User: Which surface of microtubule associated protein 1 light chain 3 gamma does this nanobody cover?

Target: MPPPQKIPSVRPFKQRKSLAIRQEEVAGIWAKFPNKIPVIVERYPREKFLPLLDKTKFLVPQELTMTQSLSIIRSRMVLRDTEAFYLLVNNKSLVSMSATMAEIYRDYKDEDGFVYKTYASQETFGCLESSAPLGWEQP

Starting nanobody: QLQLVESGGGLVQAGGSMRLSCAASGFGNIFSMGWHRQAPGKQRELVAKIQGSSTEYDDSVKGRFTISRDNTKNTVYLQMNSLKVEDTAVYYCAALTVDDLIYEKYWGQGTQVTVSS

Backbone model:
Amino acid sequence: MPPPQKIPSVRPFKQRKSLAIRQEEVAGIWAKFPNKIPVIVERYPREKFLPLLDKTKFLVPQELTMTQSLSIIRSRMVLRDTEAFYLLVNNKSLVSMSATMAEIYRDYKDEDGFVYKTYASQETFGCLESSAPLGWEQP
Amino acid sequence: QLQLVESGGGLVQAGGSMRLSCAASGFGNIFSMGWHRQAPGKQRELVAKIQGSSTEYDDSVKGRFTISRDNTKNTVYLQMNSLKVEDTAVYYCAALTVDDLIYEKYWGQGTQVTVSS
């Protein structure tokens, strides 16, 4: 049985908080946890099937892989064992599952100091592939 | 205070079996535990991981190695069967912990496994 779909849509973190506020948050994080990677995880804006996460800000060790990131994100959703989702960096890029957060931070960090990840269902990804705006990719 | 203690390593003949143990003490909420290994001159690589009831194995050990967890969730085991010389390495226990939204990785000191032909 699929988890309950959560609607309404929530505005992206970047639209809810100014750059200055986001930079201040990262600075505060680094003051307490200087060797953690701050990550924002959000649902793809047009996602229709997957639930919203209860929380969006994660602090992770630099050696955490994308595979482990999927496990962490999955653990915070109530999903059937057969349900899959995709995790995109910067709302558009699929990266290697073996990539570490250190590598992702180096290559994809935002100007505010966060790394942004977006999750989407196969159903949403497949639908968007046939008619979608640029920014959806699948290996 | 926080410790991962490996045990069970040593010398074993090829084709033999060995069981590694890793006891975790002082940890709060453990998200996952696993085993990595490092052969001389090589990078440390994942061998097996357990998260809840879910398990993952490197392809080179599937069907030969089994990871399991004590029901208390504070000890994990690696049963290694049909050992090969190429399994020779230092085996490290690893734990990924969580406190609220903050994740941390911890490593044991390692235990040597030597497989002789």
């Amino acid at each position: 049985m699929p988890p309950p779909q959560k609607i309404p849509s929530v505005r992206p973190f970047k639209q809810r908080k100014s750059l200055a506020i986001r930079q201040e948050e990262v600075a505060g994080i680094w003051a307490k946890f200087p060797n953690k990677i701050p990550v924002i995880v959000e649902r793809y804006p047009r996602e229709k099937f997957l639930p919203l996460l209860d929380k969006t800000k994660f602090l992770v060790p630099q050696e955490l892989t994308m595979t482990q990131s999927l496990s962490i994100i999955r653990s915070r959703m109530v999903l059937r064992d057969t349900e899959a989702f995709y995790l995109l960096v910067n709302n558009k890029s699929l990266v290697s599952m073996s990539a570490t957060m250190a590598e992702i931070y180096r290559d994809y960090k935002d100007e505010d100091g966060f790394v942004y990840k977006t999750y989407a269902s196969q159903e949403t990804f497949g639908c968007l592939e046939s008619s979608a705006p640029l920014g959806w990719e699948q290996p | 205070q926080l410790q991962l203690v490996e045990s069970g390593g040593g010398l074993v003949q090829a084709g033999g079996s060995m069981r590694l143990s890793c006891a975790a003490s002082g940890f709060g909420n453990i998200f996952s535990m696993g085993w990595h290994r490092q052969a001389p001159g090589k990078q440390r690589e994942l061998v097996a991981k357990i998260q809840g009831s879910s398990t993952e194995y490197d392809d080179s050990v599937k069907g030969r190695f089994t990871i399991s967890r004590d029901n208390t969730k504070n000890t994990v085991y690696l049963q290694m069967n049909s050992l090969k010389v190429e399994d020779t390495a230092v085996y490290y226990c690893a734990a990924l912990t969580v406190d609220d939204l903050i994740y941390e990785k911890y490593w044991g000191q390692g235990t040597q496994v030597t497989v002789s032909s």

Model: It covers the target's K57 to V60 strand, nearby loops and the helix bearing I72 and R76. Binder CDR3 residues L101 and Y103 pair with the backbone of target L59, while CDR1 meets the helix. Numbering is sequential along each chain. All structures and outcomes here are computed, not measured.

User: Any binding penalty from I102F?

Model: Yes, a large predicted penalty. Binder I102 rests against target F33 and L59, and with phenylalanine the candidate has no reliable pose. The ring may be too bulky there.

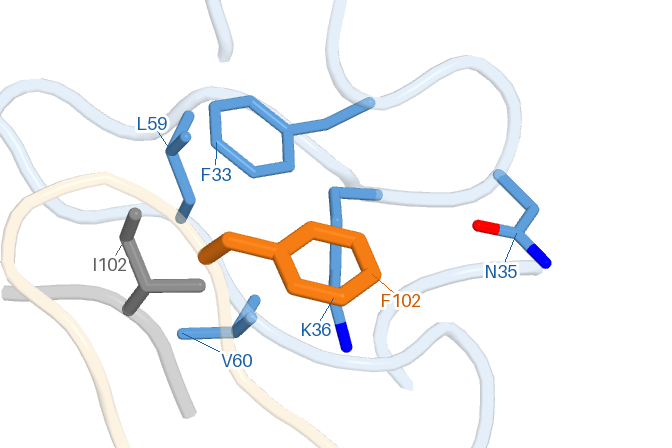
I102F overlaid on the earlier pose near target F33 and L59, with the old side chain gray, the new orange and target residues blue. Throughout, dashed lines are the polar contacts of just the one model drawn; the discussion ignores those that don't recur across predictions.

User: Is F31A/Y103E predicted to strengthen or weaken binding?

Model: To weaken it greatly. Binder F31 covers target S71, I72 and S75, while Y103 lies against target F58, V60 and I72. Both rings go and no dependable pose remains, but their separate costs are unclear.

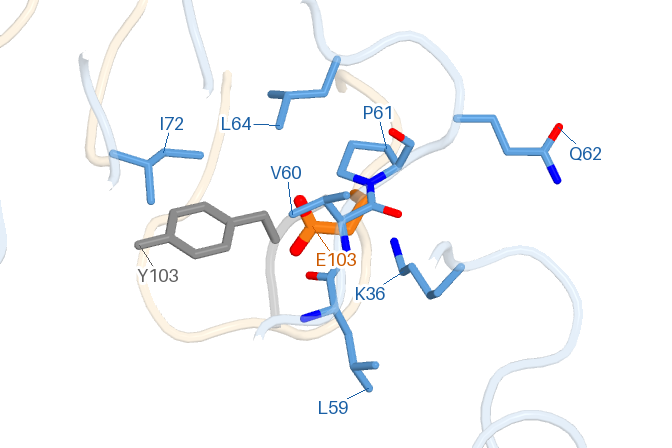
Y103E overlaid on the earlier pose near target V60 and I72.

User: I'm worried Y103N might wreck binding. Should I be?

Model: Yes, predicted binding worsens sharply, and the pose is uncertain. Small, polar asparagine probably cannot replace tyrosine's packing between the target's strand and helix.

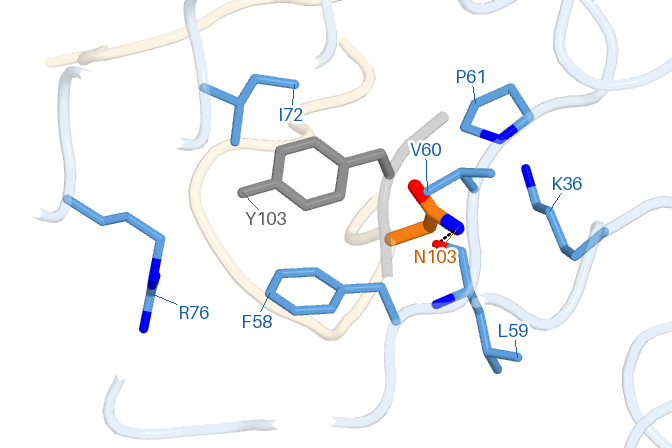
Y103N beside target F58, V60 and I72.

User: In short, what is the expected effect of D100Q/I102F?

Model: It is expected to diminish binding greatly. Glutamine removes the charge that pairs binder D100 with target K55, and no convincing pose emerges. I102F is already damaging alone, so D100Q's share is unknown.

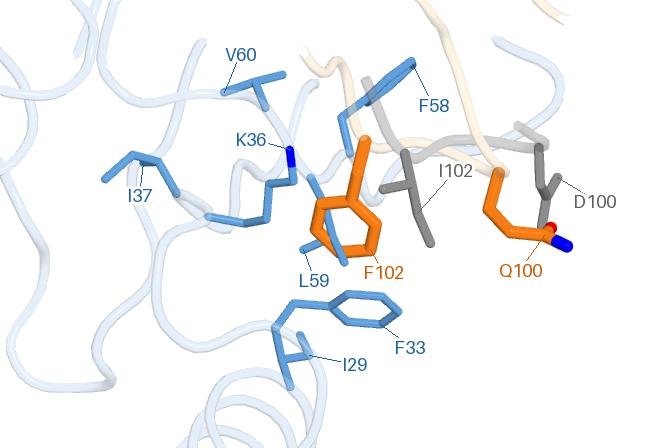
D100Q/I102F overlaid on the earlier pose near target F33 and L59.

User: Does Y103F show enhanced affinity over the incumbent?

Model: No, predicted affinity is much diminished. Only the hydroxyl goes, yet the pose becomes unreliable. Binder Y103 hydrogen-bonds to target K36 and L59 through its backbone, so these contacts don't explain the loss.

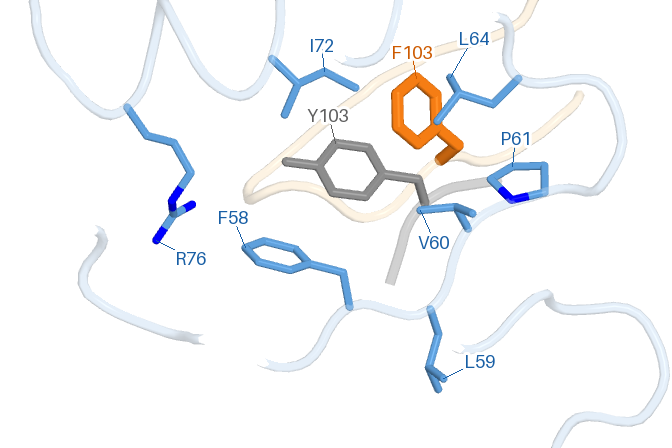
Y103F among target F58, V60, I72 and R76.

User: Does Y103I make the binder stick better?

Model: No, modelled binding is worse, with no settled pose. Isoleucine is hydrophobic, but its branched shape may not reproduce tyrosine's fit against target F58, V60 and I72.

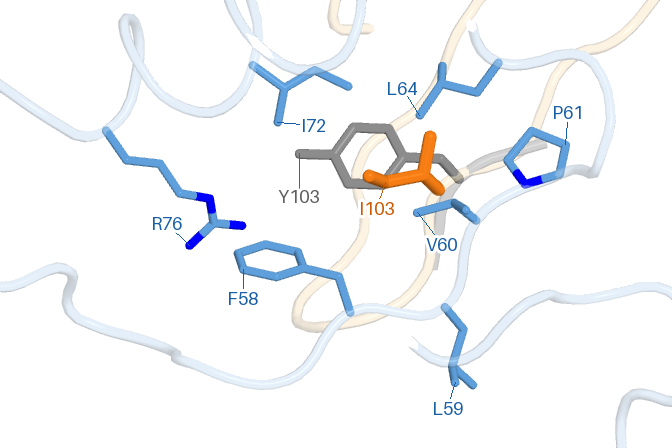
Y103I near target F58, V60 and I72.

User: Does I102Y carry a binding penalty?

Model: Yes, a heavy one is predicted. Isoleucine's fit against target F33 and L59 again gives way to an uncertain pose, suggesting that this spot accommodates aromatic rings poorly.

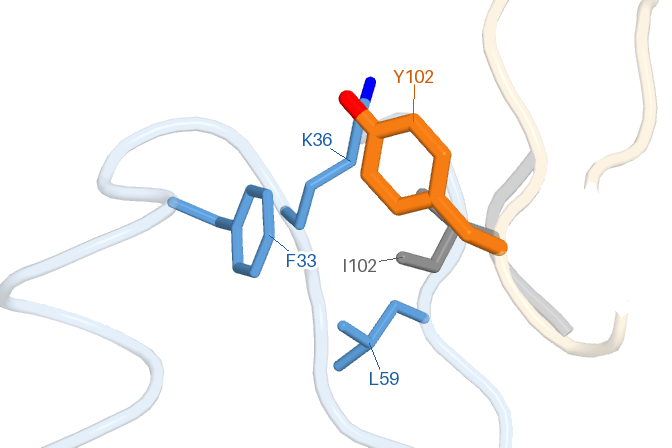
I102Y beside target F33, K36 and L59.

User: Should L101T strengthen or weaken binding?

Model: It is predicted to strengthen it greatly, and this candidate becomes the incumbent. Leucine touches target K55, K57, F58 and R76. Threonine keeps the K55 and F58 contacts and the L59 backbone pairing, and adds a hydrogen bond to the target's K57 backbone. Binder D100 also gains a salt bridge with target R76. A small hydroxyl-bearing side chain seems to suit this strand edge.

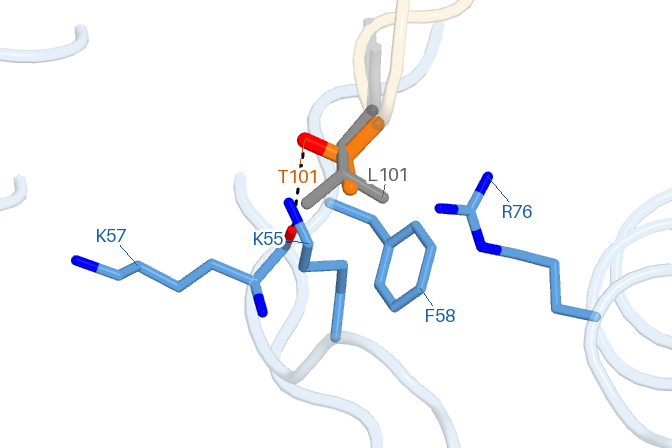
L101T among target K55, K57, F58 and R76.

User: Should I worry about F31T/Y103D?

Model: Yes, binding is predicted to be far worse, and the pose is unresolved. In the incumbent, F31 covers the target helix, while Y103 contacts target V60 and I72 and now hydrogen-bonds to R76. Two short polar replacements probably leave those surfaces uncovered.

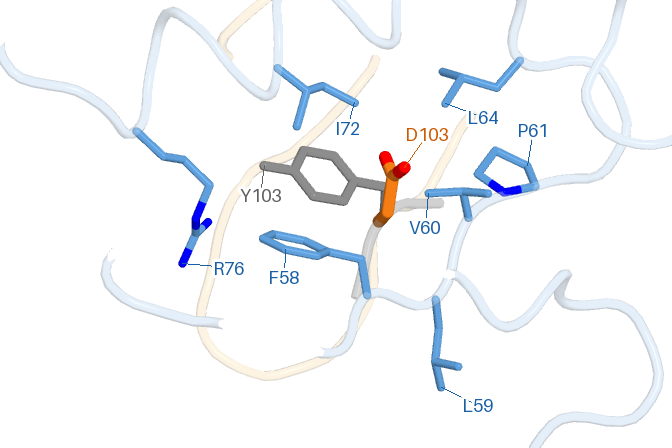
Y103D overlaid on the earlier pose near target V60, I72 and R76.

User: Briefly, what should F31L/T101E do to binding?

Model: It is expected to diminish it severely. Binder L31 keeps only target I72, losing S71 and S75. Binder E101 touches target K57 and F58 but lacks threonine's hydrogen bond, and forms no salt bridge despite the nearby lysines. Either substitution could be responsible.

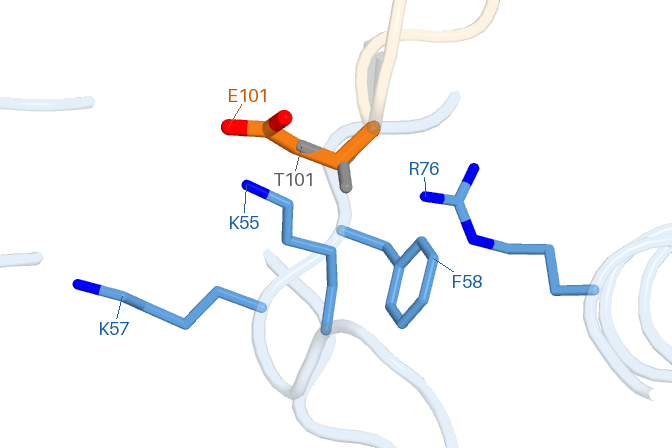
T101E near target K55, K57 and F58.

User: Does D100I/T101V improve on the incumbent's affinity?

Model: No, computed affinity falls steeply, with no trustworthy pose. Isoleucine cannot make aspartate's salt bridges to target K55 and R76. Valine mimics threonine's shape but lacks the hydroxyl that bonds to target K57. Both losses may matter.

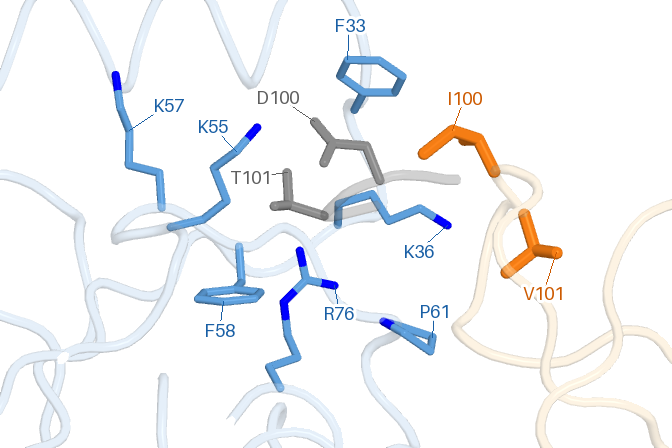
D100I/T101V overlaid on the earlier pose near target K55, K57 and R76.

User: Would the binder hold on better with T101P/E104A?

Model: No, predicted binding is much worse. Proline retains target F58 and the L59 pairing but loses the K55 contact and K57 hydrogen bond. Alanine gives up the salt bridge to target K36 and only grazes K36 and P61. Binder D100's backbone bond to target R76 also disappears, so no single cause stands out.

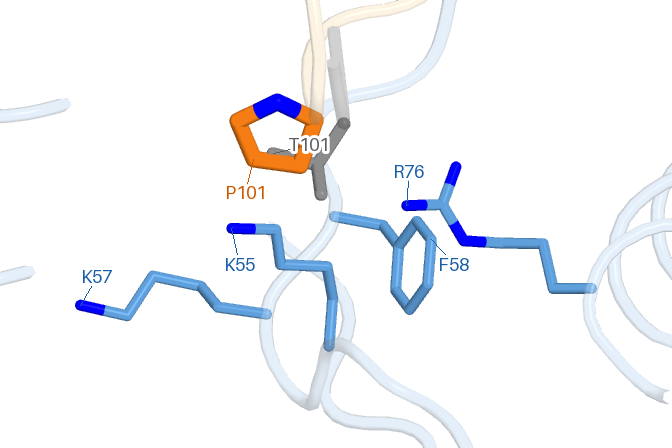
T101P beside target K55, K57 and F58.

User: Any cost to binding from D100R/K105N?

Model: Yes, a large predicted cost, and the pose is doubtful. Arginine puts a positive charge where aspartate pairs with target K55 and R76, plausibly causing repulsion. Asparagine may also lack lysine's reach across target P61 and E63.

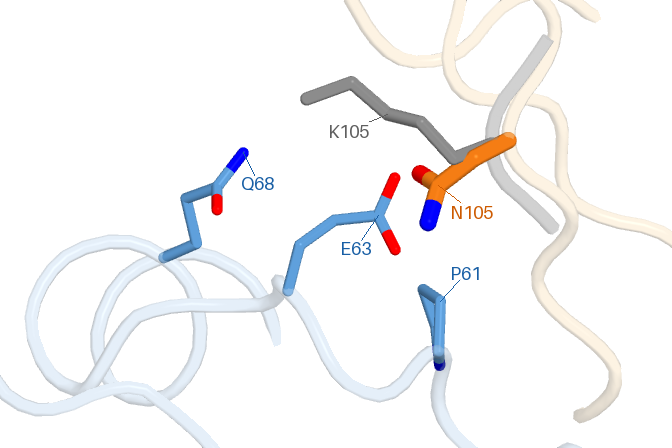
K105N overlaid on the earlier pose near target P61 and E63.

User: Is V98E/E104D predicted to strengthen or weaken binding?

Model: To strengthen it, so both CDR3 substitutions join the incumbent. Binder V98 hardly reaches target R76, whereas E98 forms a salt bridge with it, although binder D100 loses its own. Binder D104 keeps the bridge to target K36, and framework W107 gains packing against target E63. The new charge pairing may help, but neither substitution is isolated.

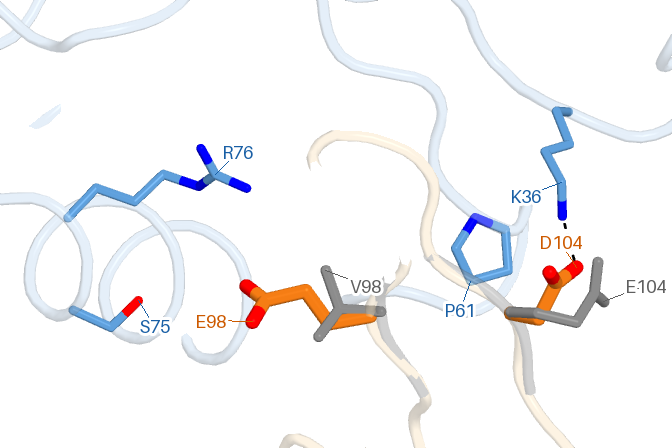
V98E/E104D with target K36 and R76.

User: I'm concerned Y103F/D104E could hurt binding. Could it?

Model: Yes, binding is predicted to worsen. Phenylalanine keeps the backbone bonds and the packing against target V60 and I72, but loses the hydrogen bond to R76. Glutamate still pairs with target K36. Binder D100 regains its bridge to target R76, while binder W107 loses its packing on target E63. The earlier Y103F result suggests that the missing hydroxyl contributes.

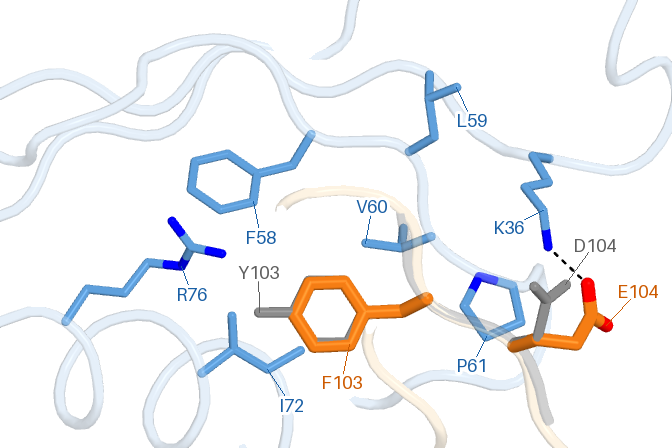
Y103F/D104E near target K36, V60, I72 and R76.

User: What effect is expected from S32E/D104S?

Model: It is expected to enhance binding, and both substitutions are kept. In CDR1, S32 has no lasting target contact, while E32 hydrogen-bonds to Q68 on the target helix. Binder S104 trades the salt bridge with target K36 for a hydrogen bond. Glutamate's longer reach may help, but the credit cannot be divided.

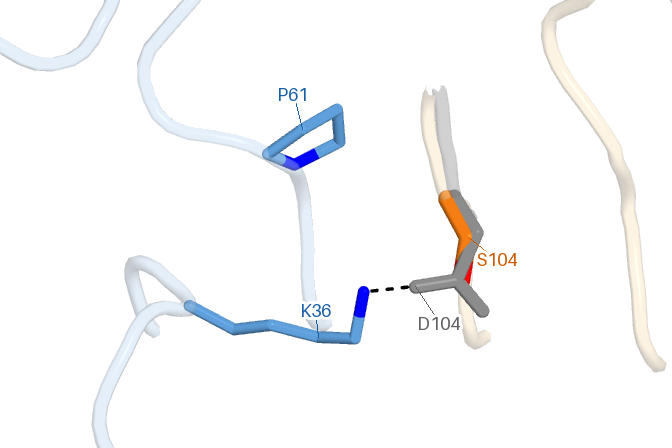
D104S beside target K36 and P61.

User: Which candidate ranks highest overall?

Model: The one carrying S32E/V98E/L101T/E104S relative to the start. It is predicted to bind far better than the starting nanobody, with a confidently modelled interface.

Its sequence: QLQLVESGGGLVQAGGSMRLSCAASGFGNIFEMGWHRQAPGKQRELVAKIQGSSTEYDDSVKGRFTISRDNTKNTVYLQMNSLKVEDTAVYYCAALTEDDTIYSKYWGQGTQVTVSS

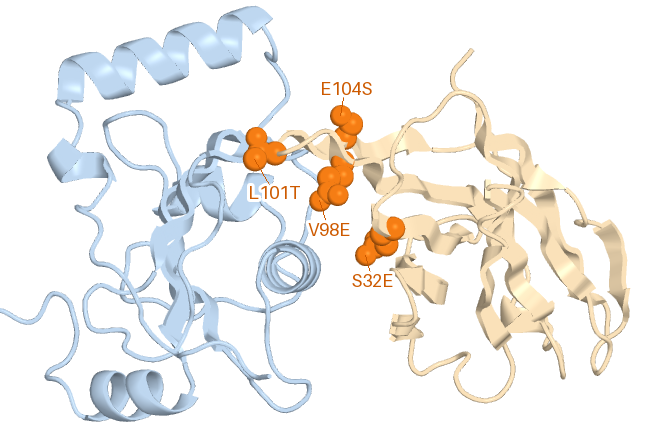
The final complex, with the target pale blue, the binder pale orange and side chains that differ from the start as orange spheres.

User: What does this target want from a binder?

Model: The predictions favor a CDR3 that pairs with the target strand at L59. On the binder, that means threonine at 101 to bond with the strand's backbone, isoleucine at 102 against target F33 and L59, and tyrosine at 103 for both packing and a hydrogen bond to target R76.

Around that core, they favor acidic residues at binder 98 and 100 facing target R76 and K55, and a polar partner at 104 for target K36, which need not be charged. Binder F31 and E32 engage the helix, while L96, K105 and W107 cover the target's P61 to L64 loop. Support for these outer positions comes only from contacts and combined substitutions.

The predictions disfavor aromatic rings at binder 102 and every replacement tried at 103. Less certainly, they also argue against losing the hydroxyl at 101, the acid at 100 or the ring at 31.